# Nanobody mutations at the N-terminal helix of HypA

A histidine directly after the first methionine marks one end of the binding site on HypA, a hydrogenase maturation factor from Paucidesulfovibrio. The site runs along the N-terminal helix and takes in a neighboring strand. All structures here are predictions, and each outcome is computed from the modelled interface rather than measured.

Target: MHEMSLIDSILNILADERSKQNLGKITKVTLQNGKLAGVVTEALLFAWEALTPGTQFEGCEIEVRETPLILRCFSCKKEFEAESAMLAECPECGQEIGHEVVSGREFLIENVEVEDSEGEAGGDTAPTS

Starting nanobody: QVKLQESGGGLVQPGESLTLSCAVSVRLSSILEVGWYRQAPGKQREMVASIDSDGGTDYLDSVKGRFTVSRDNTKNTVKLQMNSLKPEDTAIYYCNAEDFESLRLKEYWGQGTQVTVSS

Structure prediction before any mutation:
Amino acid sequence: MHEMSLIDSILNILADERSKQNLGKITKVTLQNGKLAGVVTEALLFAWEALTPGTQFEGCEIEVRETPLILRCFSCKKEFEAESAMLAECPECGQEIGHEVVSGREFLIENVEVEDSEGEAGGDTAPTS
Amino acid sequence: QVKLQESGGGLVQPGESLTLSCAVSVRLSSILEVGWYRQAPGKQREMVASIDSDGGTDYLDSVKGRFTVSRDNTKNTVKLQMNSLKPEDTAIYYCNAEDFESLRLKEYWGQGTQVTVSS
């Protein structure tokens, strides 16, 4: 399943970043899923629940923020939300073709929340004699 | 940056076979998904077959049982075996790859290879 592979890759990316930057536990991940990204939100959530147990991501919250398709009219340059890049009538001037996709094709890791990496403060290892 | 190069297109008779190859410029084992798309004159581009990093495949209904997608990570190639070709399979075939560049999922496309099945 495409979304299973996506989540697996995301978890690997996050694990690498956590290790490289000495981050605390990752507690929440926000993904941005554009209308034209070809990715199904429900499948992402299912894959997350399947792949996180027993890992450093167990109990980590996921949020998927679906983002709209925004076109810029070829003729009048008005930006507008559309359901499709191909059959989108500009609400200002009626132009139906040639519009530029401004946003809505993206899929990305938008935000990551971590616990403080300031570990256990009680570990005083005062010099011994 | 991922670069894709298709090969193997040509002119064939109905019922014949072709094998398309897609050479990938980076380690194929690290690519999330590679797929074959096609576009016939006057039609929208459509997914024909795909294969993910785990070996899972998906096919357009009209090609199931006739086409097989496979990957060879040691040769960095993805192949599309097309059997029992029909005139309606005539199209430009494109290789497509998806992978993360930093935190953003990216798509990469080849330039396409023409497949023509005579009528």

Numbering is sequential along each chain and follows no antibody scheme. In the starting model, nanobody Leu32 in CDR1 rests on the target helix, while nanobody Glu33 and Glu98 hydrogen-bond to target His2. CDR3 residues Phe100, Leu103, Arg104 and Leu105 cover the helix and strand. Each variant is made from, and compared with, the working design, meaning the best one so far. Mutated positions always belong to the nanobody.

## D52K/S102A

D52K/S102A ranks far lower than the starting design and is dropped. Asp52 in CDR2 only grazes target Met1 and Ser5, and Ser102 in CDR3 only grazes target Ile13. The variant cannot be placed reliably. Reversing a charge near the target's positively charged N-terminus might be costly, but such faint contacts explain little.

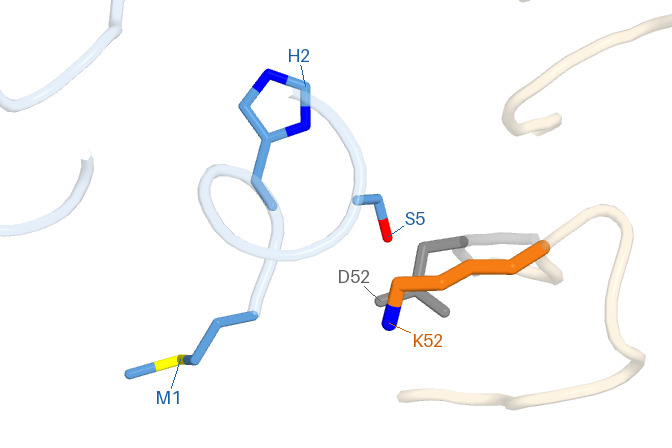
D52K beside target Met1, His2 and Ser5, with the old side chain gray, the new one orange and target residues blue. In every panel, a dashed line is a polar contact in that particular model; the text follows the consensus of the predictions, so the two can differ.

## L105Y

With L105Y, predicted affinity is much lower. Leu105 lies against target Leu6 and Phe107 and pairs its backbone with that of Phe107. The tyrosine variant yields no dependable complex, perhaps because a rigid ring with a polar tip fits this hydrophobic spot poorly. Leucine stays.

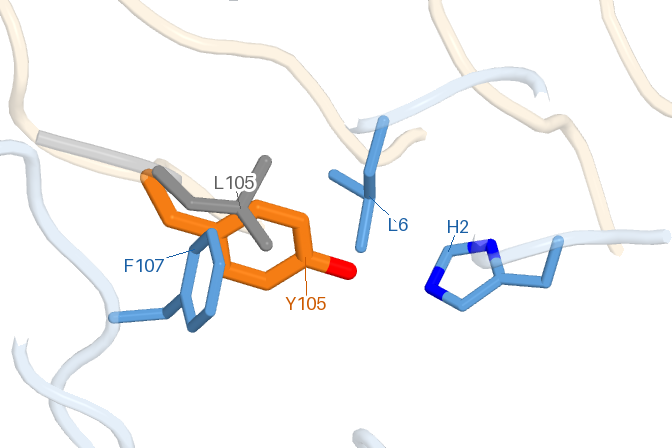
L105Y, superposed on the earlier pose, with target His2, Leu6 and Phe107.

## L105A

The calculation strongly disfavors L105A, again finding no reliable arrangement. Alanine can still make backbone hydrogen bonds, but lacks the carbons that reach target Leu6 and Phe107. Taken with tyrosine, this suggests that the spot needs a nonpolar side chain close to leucine's size and shape.

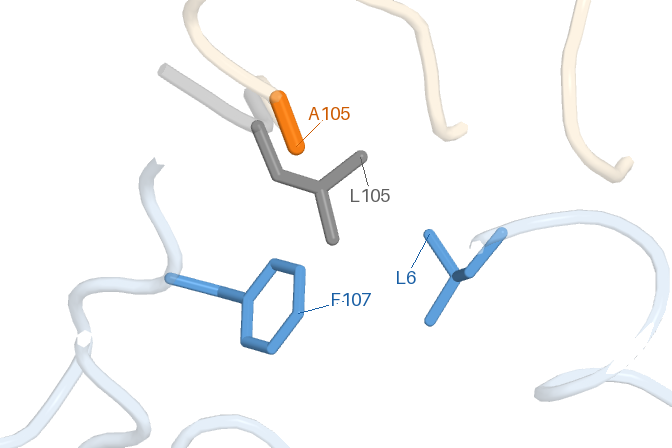
L105A, superposed on the earlier pose, with target Leu6 and Phe107.

## L32V

L32V ranks higher and becomes the working design. Leucine contacts target Ser5, Leu6 and Ser9, whereas valine keeps Ser5 and Leu6. Nanobody Asp52 gains a hydrogen bond to the target's Met1 backbone, and Ser53 gains one to target Ser5. At target His2, Glu98 adds packing while Glu33 loses its hydrogen bond. The shorter side chain may let CDR2 settle closer to the helix.

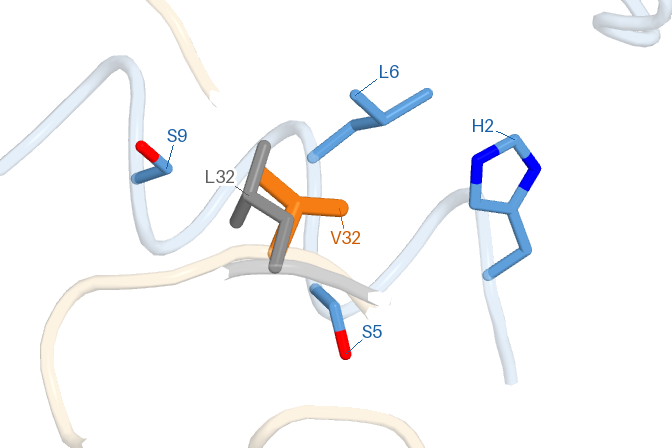
L32V with target His2, Ser5, Leu6 and Ser9.

## V32Q/E98S

By the model, V32Q/E98S is much less likely to bind, and it is set aside. Gln32 trades packing on target Ser5 and Leu6 for a hydrogen bond to Ser9. Ser98 gives up glutamate's hold on target His2 and merely brushes Met1. The CDR2 bonds to Met1 and Ser5 also vanish. Either mutation could be responsible.

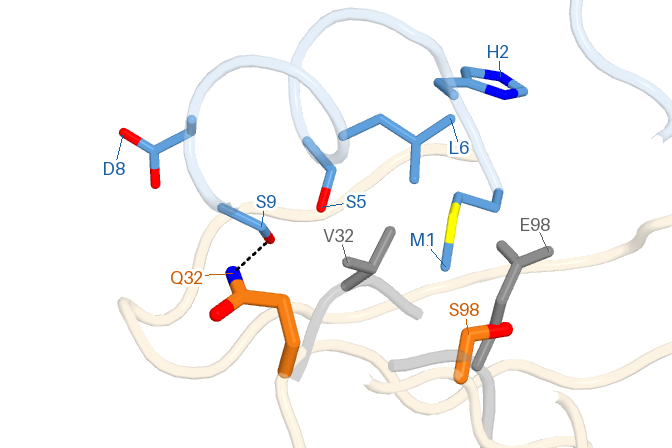
V32Q/E98S with target Met1, His2, Ser5, Leu6, Asp8 and Ser9.

## D52L/R104V

D52L/R104V leaves predicted affinity about the same and is not carried forward. Leu52 cannot hydrogen-bond to the target's Met1 backbone as aspartate does, but it packs against Met1 and His2, which may compensate. Val104 rests on target Leu108 just as arginine does.

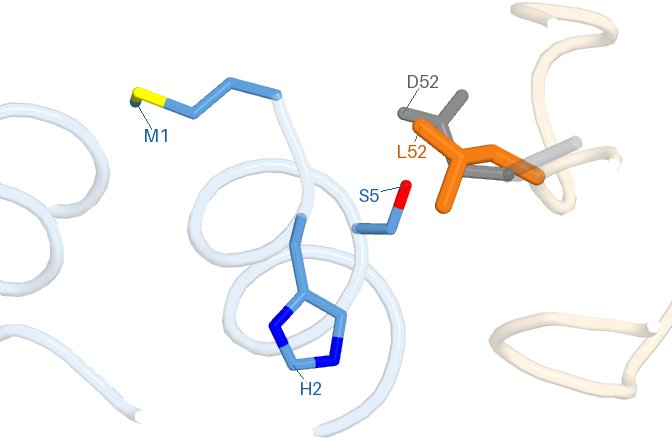
D52L with target Met1, His2 and Ser5.

## V32T/D54E

V32T/D54E ranks lower, so the working design stands. Thr32 keeps target Ser5, loses Leu6, and both touches and hydrogen-bonds to Ser9. Asp54 in CDR2 skims target Met1, Met4 and Ser5, whereas the longer Glu54 brings its negative charge near target Asp8.

Nanobody Glu33 regains its bond to target His2, and Asp52 switches its bond from Met1 to Ser5. Glu98 no longer packs on His2, nor Phe100 on Leu6. Repulsion and reduced nonpolar contact are both plausible causes.

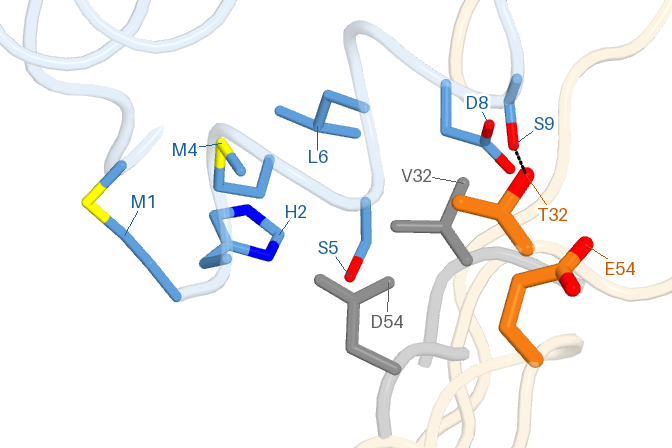
V32T/D54E with target Met1, His2, Met4, Ser5, Leu6, Asp8 and Ser9.

## F100Y

Predicted affinity falls sharply with F100Y. Phe100 sits between helix and strand, against target Leu6, Ser9, Ile10, Ile13 and Phe107. Tyrosine adds only a hydroxyl, yet the model no longer settles on a complex. This largely hydrophobic pocket probably has little room for the group, and burying it would cost its bonds to water. Phenylalanine is retained.

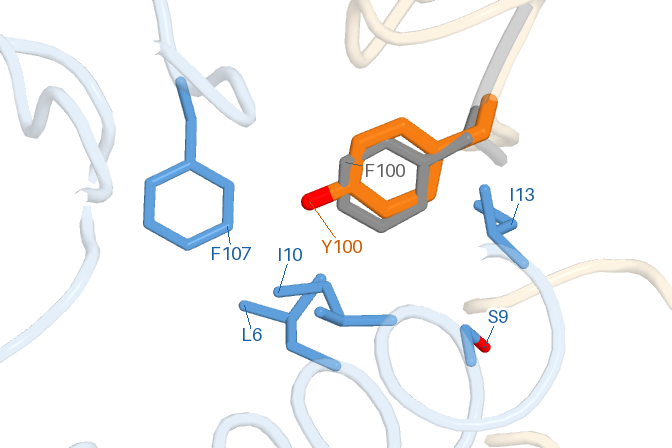
F100Y with target Leu6, Ser9, Ile10, Ile13 and Phe107.

## E98D

E98D is heavily disfavored by the calculation and is discarded. Glu98 hydrogen-bonds to target His2 and lies against it, while the aspartate variant has no trustworthy placement. Aspartate keeps the charge but is one methylene shorter, so reaching the histidine seems to matter beyond simply being acidic.

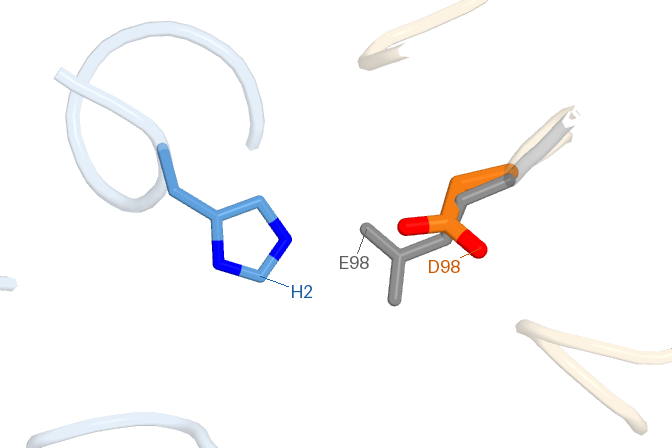
E98D, superposed on the earlier pose, with target His2.

## E33A/F100P

E33A/F100P ranks far below the working design, with no reliable complex. Glu33 by now makes only glancing contact with target His2. Proline at position 100 removes the ring from the hydrophobic pocket and constrains the CDR3 backbone. That looks the likelier cause, although neither mutation is tested alone.

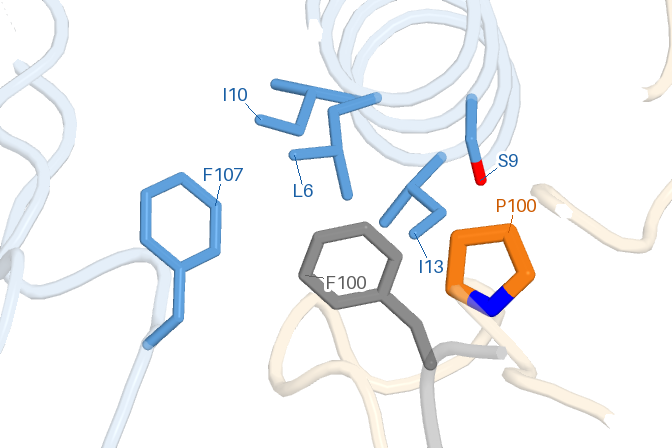
F100P, superposed on the earlier pose, with target Leu6, Ser9, Ile10, Ile13 and Phe107.

## L103G

L103G ranks about level with the working design and is not adopted. Glycine loses leucine's packing on target Ile109 but keeps the backbone hydrogen bond to that residue. Nanobody Glu98 also stops packing on target His2. The backbone pairing appears sufficient to hold this part of CDR3 on the strand.

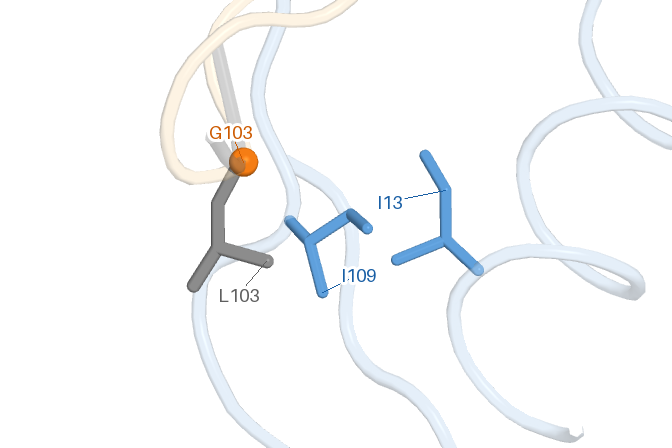
L103G with target Ile13 and Ile109.

## R104E

Predicted affinity is essentially unchanged by R104E, so arginine remains. Glutamate lies against target Leu108, as arginine and valine do. Since even a charge reversal is tolerated, the contact probably relies on the carbons nearest the backbone.

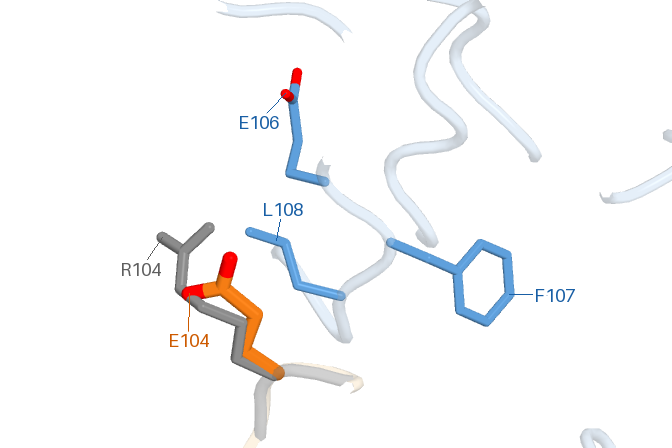
R104E with target Glu106, Phe107 and Leu108.

## D52L/F100Y

D52L/F100Y is far less likely to bind, by the model, and is not kept. Leu52 removes the carboxylate that bonds to target Met1, Tyr100 adds a hydroxyl to the pocket-filling ring, and no dependable complex emerges. D52L is tolerated alongside R104V, while F100Y alone ranks far lower, so the tyrosine is probably enough to explain the result.

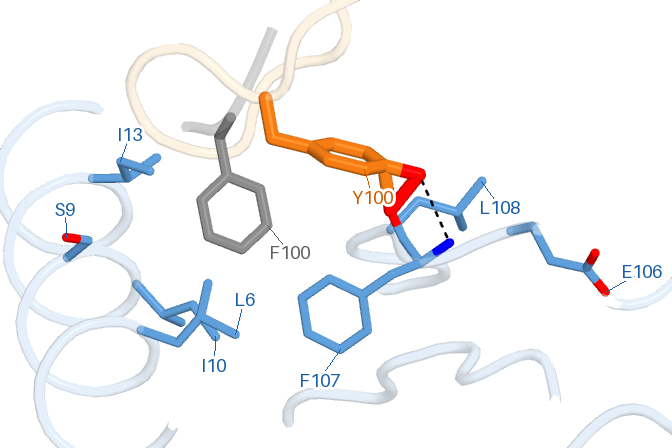
F100Y with target Leu6, Ser9, Ile10, Ile13, Glu106, Phe107 and Leu108.

## E98F/F100V

The calculation strongly disfavors E98F/F100V and cannot place it with confidence. Phe98 has no carboxylate to offer target His2, and Val100, though hydrophobic, is probably too small to span the pocket from Leu6 to Ile13. Their separate effects are unknown, and both mutations are dropped.

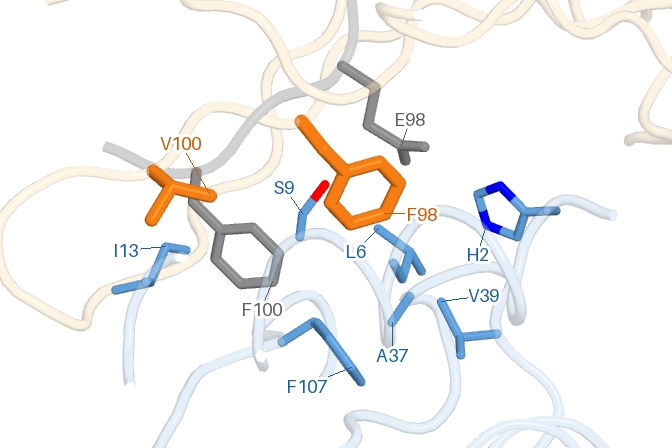
E98F/F100V with target His2, Leu6, Ser9, Ile13, Ala37, Val39 and Phe107.

## S53T/R104T

S53T/R104T has lower predicted affinity and is set aside. Ser53 hydrogen-bonds to target Ser5 through both backbone and side chain, but Thr53 hardly meets it, and nanobody Asp52 loses its bond to target Met1. Thr104 still contacts target Leu108. Given the tolerance at position 104, disturbance of CDR2 by the added methyl is the more plausible cause.

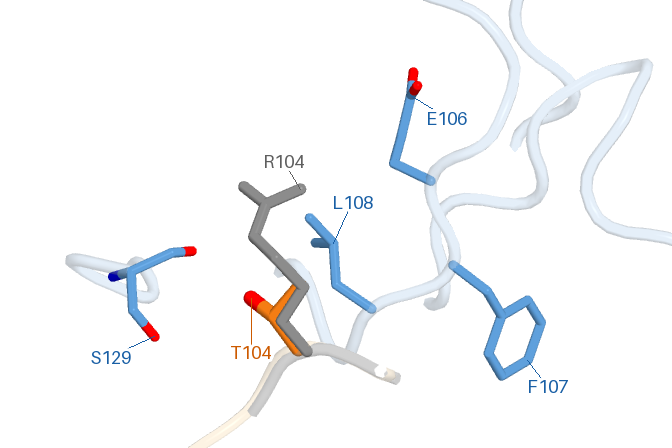
R104T with target Glu106, Phe107, Leu108 and Ser129.

## S102G/L103F

S102G/L103F ranks higher and becomes the working design. Gly102, like serine, only skims target Ile13. Phe103 preserves the packing and backbone bond with target Ile109 and extends onto Ile13 and Glu17 of the helix. Although leucine's side chain is dispensable here, a ring that bridges strand and helix may add useful contact. Glycine could also ease the loop's turn, so the gain belongs to the pair.

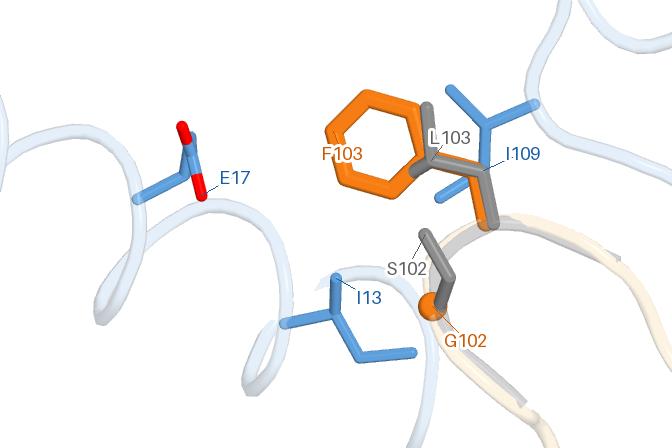
S102G/L103F with target Ile13, Glu17 and Ile109.

## V32H

With V32H, predicted affinity is much lower, and valine is kept. His32 still packs on target Ser5 and Leu6 and adds hydrogen bonds to Ser5 and Ser9, while nanobody Ser53 loses its bond to Ser5. The contacts alone do not explain so large a drop, though the bulky polar ring may displace CDR2. Every polar residue tried here bonds to Ser9, and each appears in a lower-ranked variant.

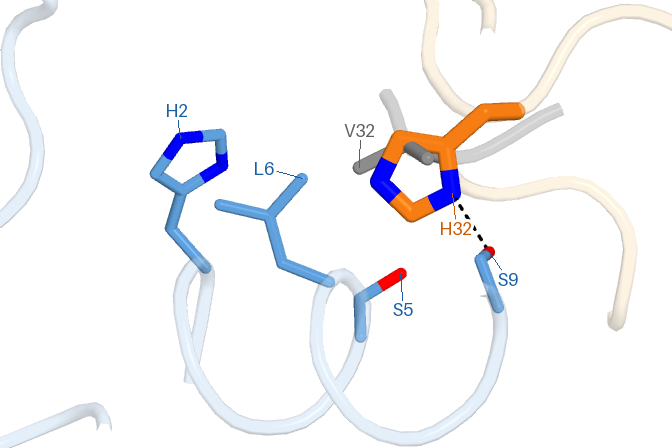
V32H with target His2, Ser5, Leu6 and Ser9.

## What the predictions favor on HypA

The best design overall carries L32V/S102G/L103F. It ranks far above the starting nanobody and has a confidently predicted interface.

Final nanobody: QVKLQESGGGLVQPGESLTLSCAVSVRLSSIVEVGWYRQAPGKQREMVASIDSDGGTDYLDSVKGRFTVSRDNTKNTVKLQMNSLKPEDTAIYYCNAEDFEGFRLKEYWGQGTQVTVSS

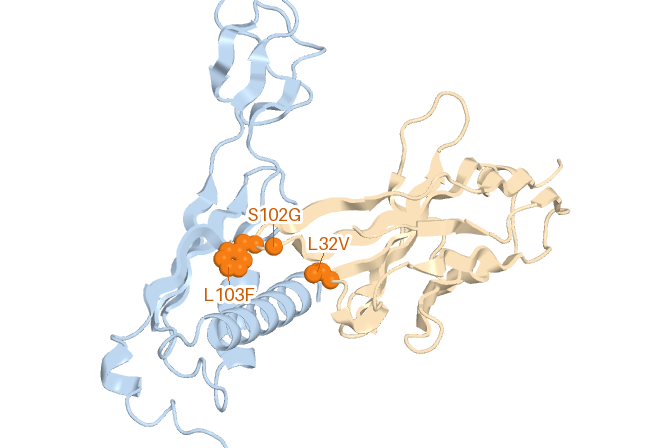
The final complex, with the target pale blue, the nanobody pale orange and side chains that differ from the start as orange spheres.

The predictions favor a hydrophobic CDR3 core, with Phe100 in the pocket between the target's helix and strand and Leu105 against target Leu6 and Phe107. Backbone bonds from positions 103 and 105 to target Ile109 and Phe107 align the loop. Phe103, together with Gly102, is favored and extends the covered surface toward Glu17. Position 104 tolerates either charge.

Near the target's N-terminus, the calculation prefers a long acidic Glu98 to reach His2 and a small nonpolar Val32 against Ser5 and Leu6. Ser53 bonds to target Ser5, and Asp52 to Ser5 and the Met1 and His2 backbone, although leucine appears acceptable at 52.

The models argue against a hydroxyl on the ring at 100, a much larger or smaller residue at 105, a shorter acid at 98, and bulky polar groups at 32. On evidence from paired mutations only, they also caution against small residues at 100, lysine at 52, threonine at 32 or 53, and glutamate at 54, where even the retained aspartate ends up near the like charge of target Asp8.